User: The target is the phage gp6-like head-tail connector protein.

Target sequence: MTALLTLEEIKAHLRVDHDADDDMLMDKVRQATAVLLAYIQGSRDKVIREDGELIQGEALTRMKGAAMRLTGMLYRNPDLAEREELLQGELPFSVSVLIYDLRCPTVL

Starting minibinder: MSPELREKYEKLFKDFKEFMKKNGGPEGFKFRVIDEDFEGFTEEEAEEMRKRLAEIMAQVDAELAQ

This is the structural model for those sequences.
């Protein structure tokens, strides 16, 4: 499954120094990845190729930052994934401000 | 809150306000302000940030209604 972050990246971000939550952390990373890629719609192609390879650049860097923030929220707040806001495709404000302009397609 | 953190958030709010104005208001985004957005803030800091954000959204709505 597609993931914007490696286990090492998310553990370093959250300063998790044990292995007990590795599977849960990666599940949250994958959940956050799916939500964020759906949110940016047509800009998905700036971040990930059809073969699943990540496209290095500013868009990916911002998406990784958003993924770190959202994964951290999900990890600290297990019930957040059940909230109507997230289920209706809305992002927390602090996550959306990192990537909001990716959602609006740009004419090239 | 520290002066550096306040300055960072003021810049974010300014950029966000300008983007909302260009895109026809806050309804063009799919976002929600939730309590978890303010993790790490004191209750007073979180209230200040909520108030500031509400003011920005109201300013955008007023400017677009002209």
């Amino acid at each position: 499954m597609t993931a914007l972050l490696t286990l090492e990246e998310i553990k370093a971000h959250l300063r998790v120094d044990h292995d007990a939550d590795d599977d849960m952390l990666m599940d949250k990373v994958r959940q956050a990845t799916a939500v964020l890629l759906a949110y940016i719609q047509g800009s998905r192609d700036k971040v990930i190729r059809e073969d699943g390879e990540l496209i290095q650049g500013e868009a990916l860097t911002r998406m990784k930052g958003a993924a770190m923030r959202l994964t951290g929220m999900l990890y600290r707040n297990p019930d957040l994934a059940e909230r109507e806001e997230l289920l209706q495709g809305e992002l927390p404000f602090s996550v959306s401000v990192l990537i909001y302009d990716l959602r609006c397609p740009t004419v090239l | 809150m520290s002066p550096e953190l306040r300055e960072k958030y003021e810049k974010l709010f300014k950029d966000f306000k300008e983007f909302m104005k260009k895109n026809g208001g806050p309804e063009g985004f799919k976002f929600r302000v939730i309590d978890e957005d303010f993790e790490g803030f004191t209750e007073e800091e979180a209230e200040e940030m909520r108030k500031r954000l509400a003011e920005i959204m109201a300013q955008v709505d007023a400017e677009l209604a002209q």

Expert: Every structure and binding outcome here comes from prediction, and none from measurement.

User: What does Phe16→Met do? This residue in the binder's first helix rests against the target's Phe93 and Tyr100.

Expert: The ranking hardly moves, so the parent stays. Met16 keeps target Phe93 but leaves Tyr100. A flexible hydrophobic side chain seems an adequate substitute for the ring.

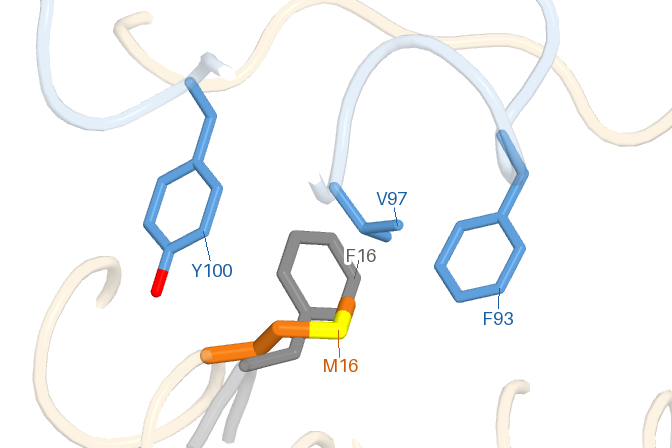
Phe16→Met near target Phe93, Val97 and Tyr100, with the old side chain gray, the new one orange and target residues blue. In every panel, a dashed line is a polar contact in that particular model; the text counts only contacts that most of the models share.

User: Suppose Phe16→Met comes with two loop changes, Arg32→Met and Glu36→Gln. Arg32 touches target Glu85 and forms a salt bridge with Glu90, while Glu36 touches target Met73 and Asn77 and pairs with Arg83.

Expert: This design ranks higher and becomes the parent. Met32 keeps the backbone hydrogen bonds to target Leu91 and Phe93 and spreads across Leu80, Glu85, Leu86, Glu90, Leu91 and Pro92. Gln36 hydrogen-bonds to target Arg76 and, through its backbone, Arg69. Since Met16 alone made no difference, the loop changes probably matter more, perhaps because covering nonpolar surface outweighs the lost salt bridges.

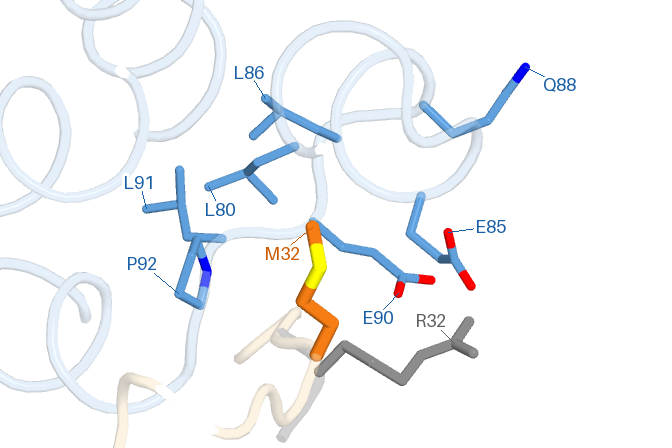
Arg32→Met among target Leu80, Glu85, Leu86, Glu90, Leu91 and Pro92.

User: What about Phe19→Ala in the first helix, where the ring lies against target Tyr100 and Asp101?

Expert: Predicted binding is worse, and the binder has no reliable placement. A methyl group probably cannot cover the surface that the ring did.

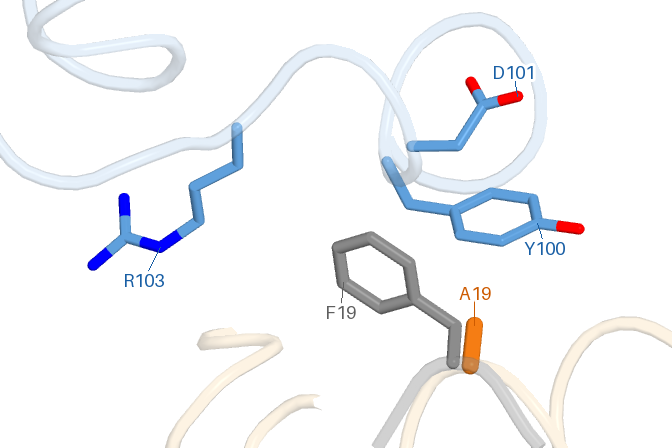
Phe19→Ala beside target Tyr100, Asp101 and Arg103.

User: Take Lys30→Gly, Met32→Asp and Gln36→Glu together. Lys30, in the loop, hydrogen-bonds to target Tyr39 and Gln88 and touches Glu90 and Arg103. The other two hold the contacts they gained in round two.

Expert: The variant ranks lower, and its pose is uncertain. Aspartate would put negative charge near target Glu85 and Glu90, and glycine may loosen the loop, but the three effects cannot be separated.

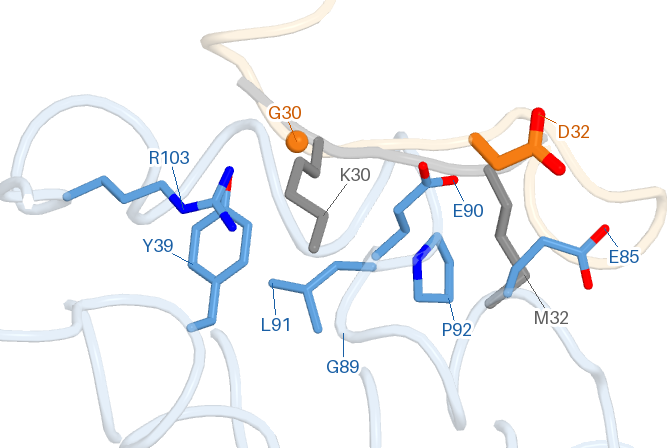
Met32→Asp and Lys30→Gly near target Tyr39, Glu85, Glu90 and Arg103.

User: And Lys30→His, Met32→Tyr and Phe38→Tyr? The first two start from those same contacts, and Phe38, also in the loop, has no consistent partner.

Expert: The combination is predicted to bind worse. Tyr32 reaches the same target residues as methionine, His30 hydrogen-bonds to target Arg103, and Tyr38 grazes Phe93. Binder Gly28 loses its backbone bond to Arg103, but the contacts offer no clear explanation.

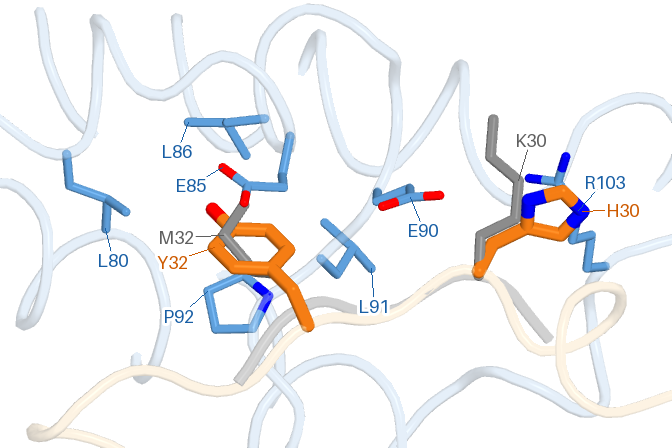
Met32→Tyr and Lys30→His near target Leu80, Leu86, Glu90 and Arg103.

User: How do Leu12→Gln, Lys30→Glu and Met32→Lys fare? Leu12, in the first helix, touches target Val97, and Lys30 and Met32 flank target Glu90.

Expert: They rank far lower, with no dependable model of the complex. Two hydrophobic side chains turn polar or charged, and Glu30 could repel target Glu90. Any of these might contribute.

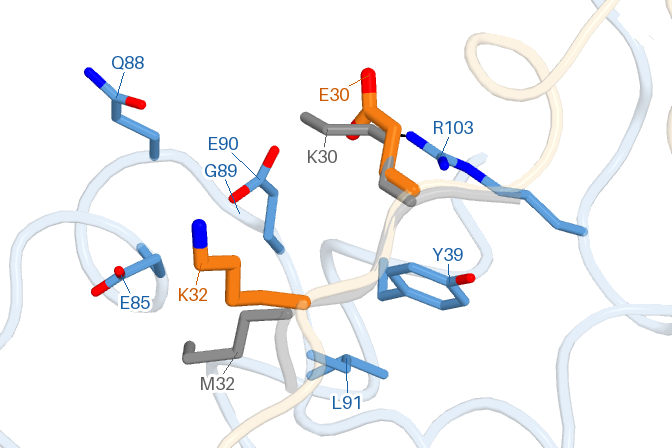
Met32→Lys and Lys30→Glu near target Tyr39, Glu85, Glu90 and Arg103.

User: Consider Phe31→Trp with Val33→Ala, both in the loop. Phe31 sits against target Phe93, which Val33 only brushes.

Expert: The pair ranks below the parent. Trp31 still meets Phe93, but Ala33 has no lasting contact, and binder Gly28 and Gln36 lose their backbone bonds to target Arg103 and Arg69. Changing the side-chain sizes may shift the loop.

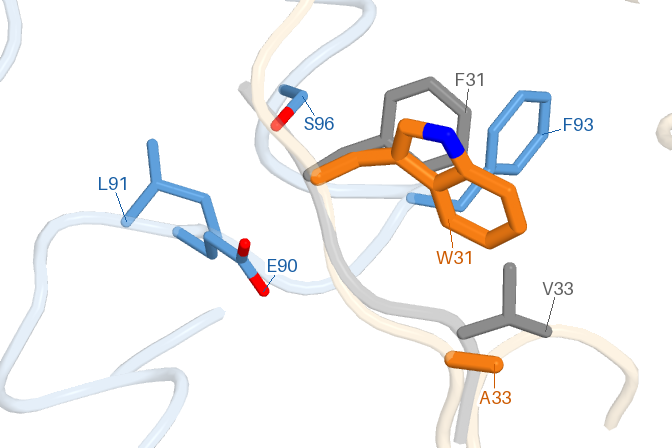
Phe31→Trp and Val33→Ala near target Glu90, Leu91, Phe93 and Ser96.

User: What happens with Phe29→Ile? This loop ring contacts target Ser96, Val97 and Tyr100.

Expert: Predicted binding improves, and Ile29 is carried forward. It touches only Tyr100, while binder Lys30 regains a backbone hydrogen bond with target Leu91 and Gln36 loses its bond to Arg69. Isoleucine branches close to the backbone and favors extended chains, so it may help the loop lie along the target.

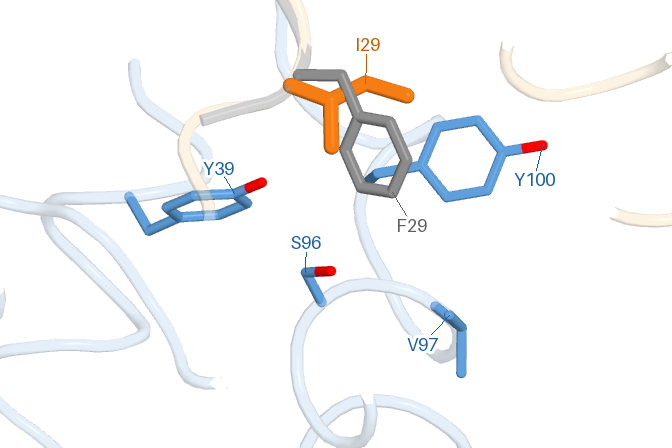
Phe29→Ile near target Tyr39, Ser96, Val97 and Tyr100.

User: In this parent, Gln36 simply leans on target Met73. What does Gln36→Leu give?

Expert: It gives a far lower rank, and no trustworthy pose emerges. Despite Met73, this area is largely polar, with target Arg76 and Asn77 nearby. Leucine's side chain cannot hydrogen-bond to either, which may be the problem.

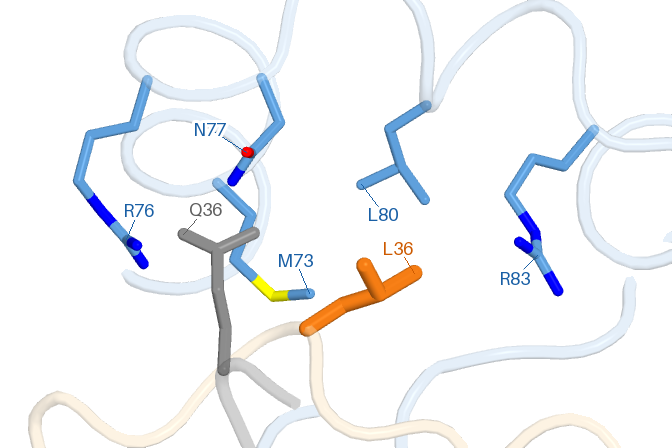
Gln36→Leu near target Met73, Arg76, Asn77, Leu80 and Arg83.

User: And Met16→Asn? The methionine now spans target Phe93, Val97 and Tyr100.

Expert: This is predicted to bind much worse. Asn16 reaches only Phe93, and binder Leu12, Phe13 and Phe19 lose contact with target Val97, Phe93 and Asp101, respectively. Phenylalanine and methionine both served here, so the helix seems to need a sizable hydrophobic side chain to stay seated.

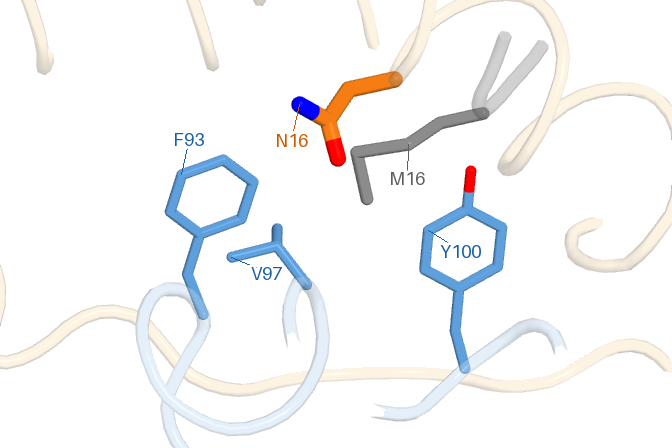
Met16→Asn beside target Phe93, Val97 and Tyr100.

User: What about Asp37→Phe? This loop aspartate nestles by target Pro92 and hydrogen-bonds to the backbone of Phe93 and Ser94 and to the Ser94 side chain.

Expert: The rank falls sharply, and the binder's position becomes uncertain. The aspartate probably caps the start of a target helix by accepting bonds from exposed backbone NH groups. A phenyl ring cannot do that and needs more room.

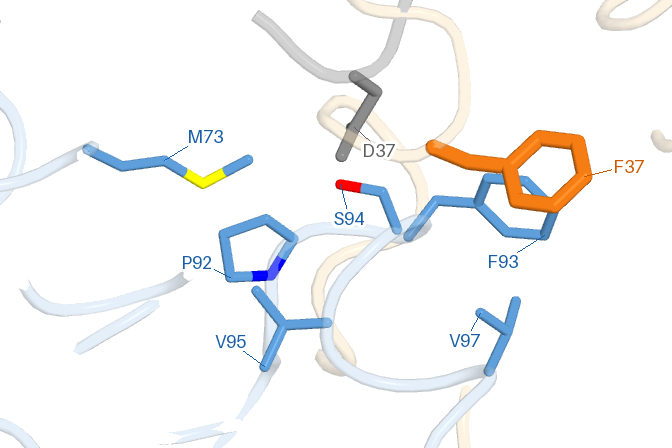
Asp37→Phe, laid onto the parent's pose, near target Pro92, Phe93, Ser94 and Val95.

User: Try Phe19→Tyr with Lys30→Pro. Phe19 touches target Tyr100 and Asp101. Lys30 touches target Gly89, Glu90 and Arg103 and hydrogen-bonds to the backbone of Gln88 and Leu91.

Expert: Together they rank higher, making this the new parent. Tyr19 keeps the ring's contacts and adds hydrogen bonds to the backbone of target Tyr100 and Arg103. Pro30 fits against target Tyr39, Glu90 and Arg103, with backbone bonds to Tyr39 and Leu91. The added hydroxyl and a stiffer loop could both help, though neither change is seen alone.

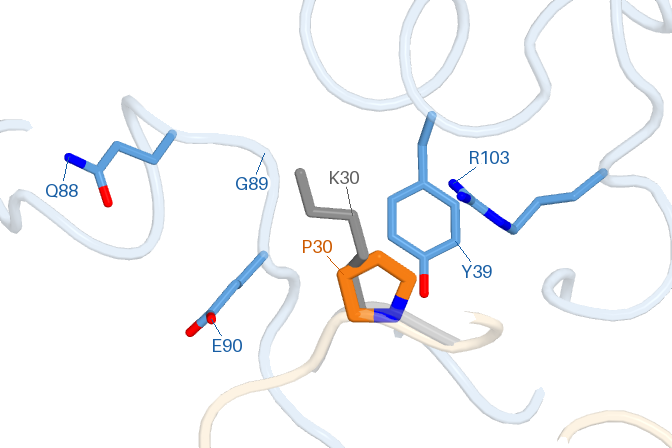
Lys30→Pro near target Tyr39, Gln88, Gly89, Glu90 and Arg103.

User: What if Met32→Arg restores the starting residue? Met32 currently lies against target Glu85, Leu86 and Glu90.

Expert: Predicted binding is far worse. Arg32 recovers the salt bridge with Glu90 but leaves Glu85 and Leu86, and binder Tyr19 and Gly28 lose their hydrogen bonds to the target. This change stands alone, so it supports the idea that hydrophobic packing matters more here than pairing charges.

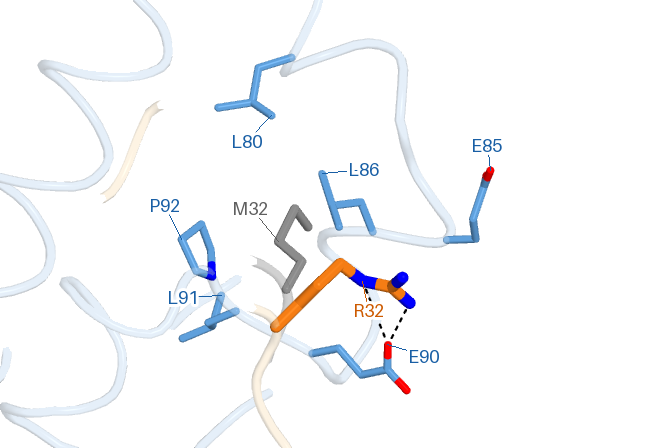
Met32→Arg among target Leu80, Glu85, Leu86, Glu90 and Pro92.

User: How about Phe31→Asp and Met32→Lys, replacing the residues that cover target Phe93 and Leu86?

Expert: The design ranks well below the parent and has no credible docked structure. Both hydrophobic side chains become charged, which probably makes them costly to bury, although their shares of the loss are unknown.

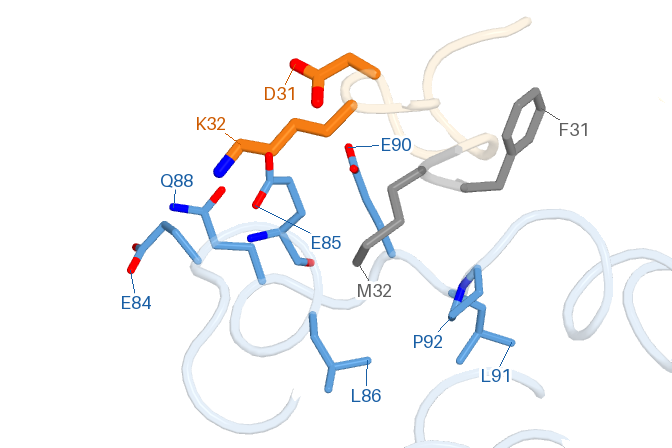
Met32→Lys and Phe31→Asp, laid onto the parent's pose, near target Glu85, Leu86, Glu90 and Pro92.

User: Take Phe31→Arg and Met32→Lys at those same sites, plus Lys11→Arg in the first helix. Lys11 makes no regular contact with the target.

Expert: The prediction is again much worse. Arg11 stays unengaged, Arg31 scarcely reaches target Phe93, and Lys32 keeps Glu90 but loses Leu86 and the backbone bond to Leu91. Binder Tyr19 also loses its hydrogen bonds. Positive charge at 31 and 32 seems a poor replacement for nonpolar packing, even near the target's glutamates.

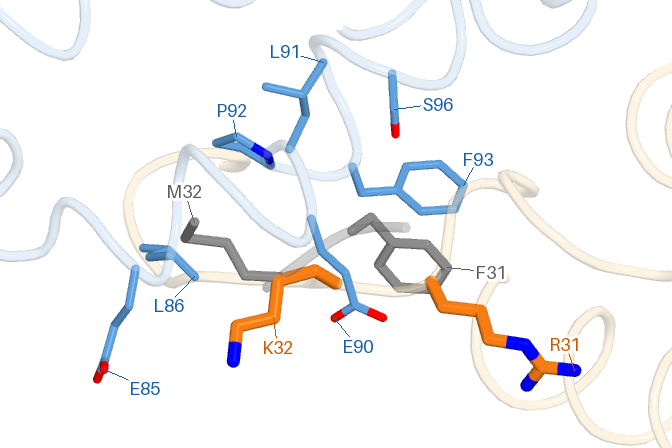
Met32→Lys and Phe31→Arg near target Glu85, Leu86, Glu90 and Phe93.

User: What do Phe13→Tyr, Glu27→Arg and Gln36→Asn do? Phe13, in the first helix, skims target Phe93, and Glu27, in the loop, sits near the like-charged target Glu90. Gln36 touches target Met73 and bonds to Arg69 and Arg76.

Expert: They rank about level with the parent, which is kept. Tyr13 settles against Phe93, Arg27 hardly meets Glu90, and Asn36 keeps Met73 while hydrogen-bonding to target Asn77 instead. A shorter amide appears tolerable, though gains and losses could be cancelling.

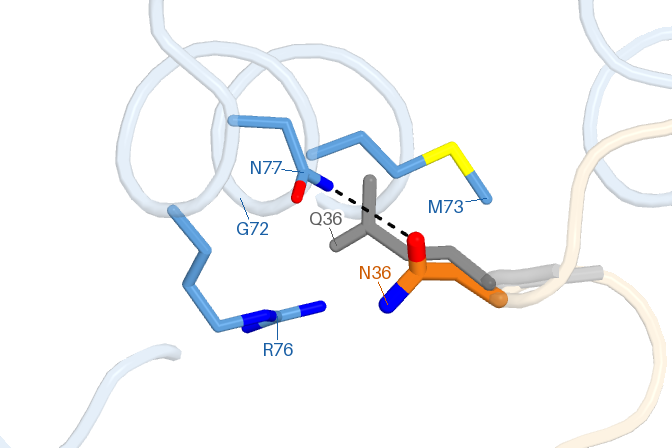
Gln36→Asn near target Gly72, Met73, Arg76 and Asn77.

User: And Gln36→Glu by itself, starting from those same contacts with target Arg69, Met73 and Arg76?

Expert: It ranks lower. Glu36 keeps Arg69 and Met73 but hydrogen-bonds to Asn77 instead of Arg76, and binder Glu39 loses its salt bridge with Arg76. An extra negative charge near binder Asp37 and Glu39 may disturb the local arrangement.

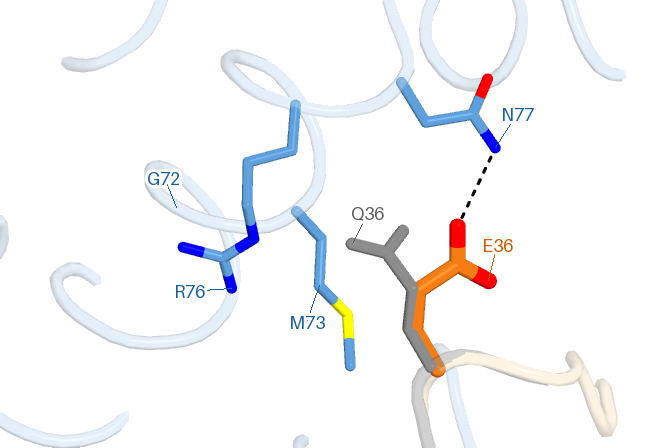
Gln36→Glu near target Gly72, Met73, Arg76 and Asn77.

User: What about Pro3→Glu and Gly28→Ala? Pro3, early in the first helix, has no stable target contact, and Gly28, in the loop, bonds through its backbone to target Arg103.

Expert: Predicted binding is essentially unchanged, and the parent stays. Glu3 finds no partner, and Ala28 keeps the bond, presumably because it requires no particular side chain.

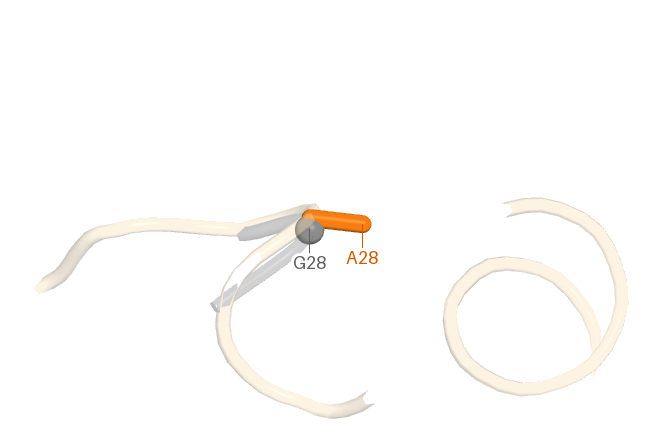
Gly28→Ala, with no target residue close enough to be drawn.

User: Suppose Ile29→Phe accompanies Gln36→Glu. Ile29 touches target Tyr100, and Gln36 contacts target Arg69, Met73 and Arg76.

Expert: That ranks far lower. Phe29 still touches Tyr100, but binder Met16 loses target Phe93, Val97 and Tyr100, while Glu36 trades Arg69 and Arg76 for Asn77. The drop exceeds that from Glu36 alone, suggesting that the bulkier ring adds to it, perhaps by displacing the first helix.

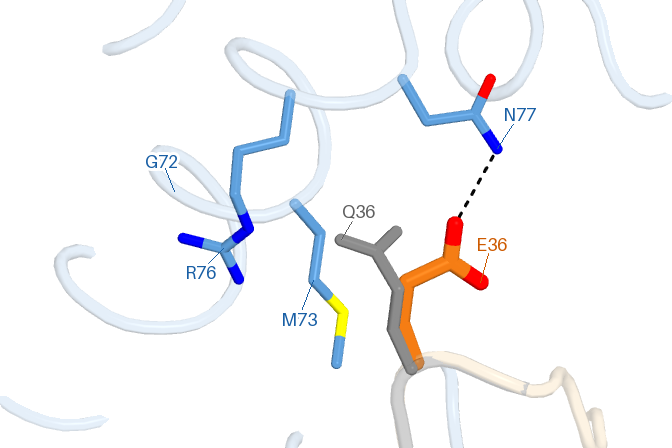
Gln36→Glu, in the variant with Phe29, near target Gly72, Met73, Arg76 and Asn77.

User: Which design ranks highest overall, and what does this target want from a binder?

Expert: The parent from round twelve is best, carrying Phe16→Met, Phe19→Tyr, Phe29→Ile, Lys30→Pro, Arg32→Met and Glu36→Gln. It ranks far above the start, with a confidently predicted interface.

Final sequence: MSPELREKYEKLFKDMKEYMKKNGGPEGIPFMVIDQDFEGFTEEEAEEMRKRLAEIMAQVDAELAQ

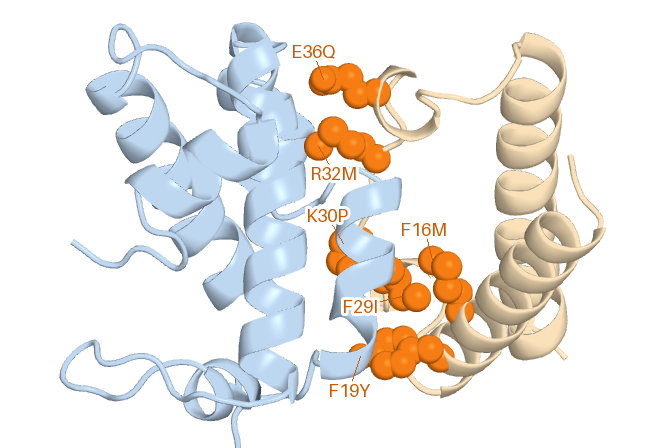
The final complex, with the target pale blue, the binder pale orange and side chains that differ from the start as orange spheres.

The predictions favor hydrophobic cover for target Phe93, Val97 and Tyr100, supplied by binder Leu12, Met16, Ile29, Phe31 and Leu53. Position 16 suits methionine or phenylalanine, and 29 does better with isoleucine than phenylalanine. Position 19 wants an aromatic ring, with tyrosine favored in combination with Pro30.

Along the loop, they favor backbone pairing with target Leu91 and Phe93, methionine at 32 against target Leu86, and Ile34 over target Met73, Leu80 and Pro92. The polar anchors are Asp37 at target Ser94, and a neutral amide at 36 alongside Glu39 near target Arg76.

They disfavor charge at binder position 32 and probably 31, small side chains at 16 or 19, leucine or glutamate at 36, and a bulky hydrophobic ring in place of Asp37.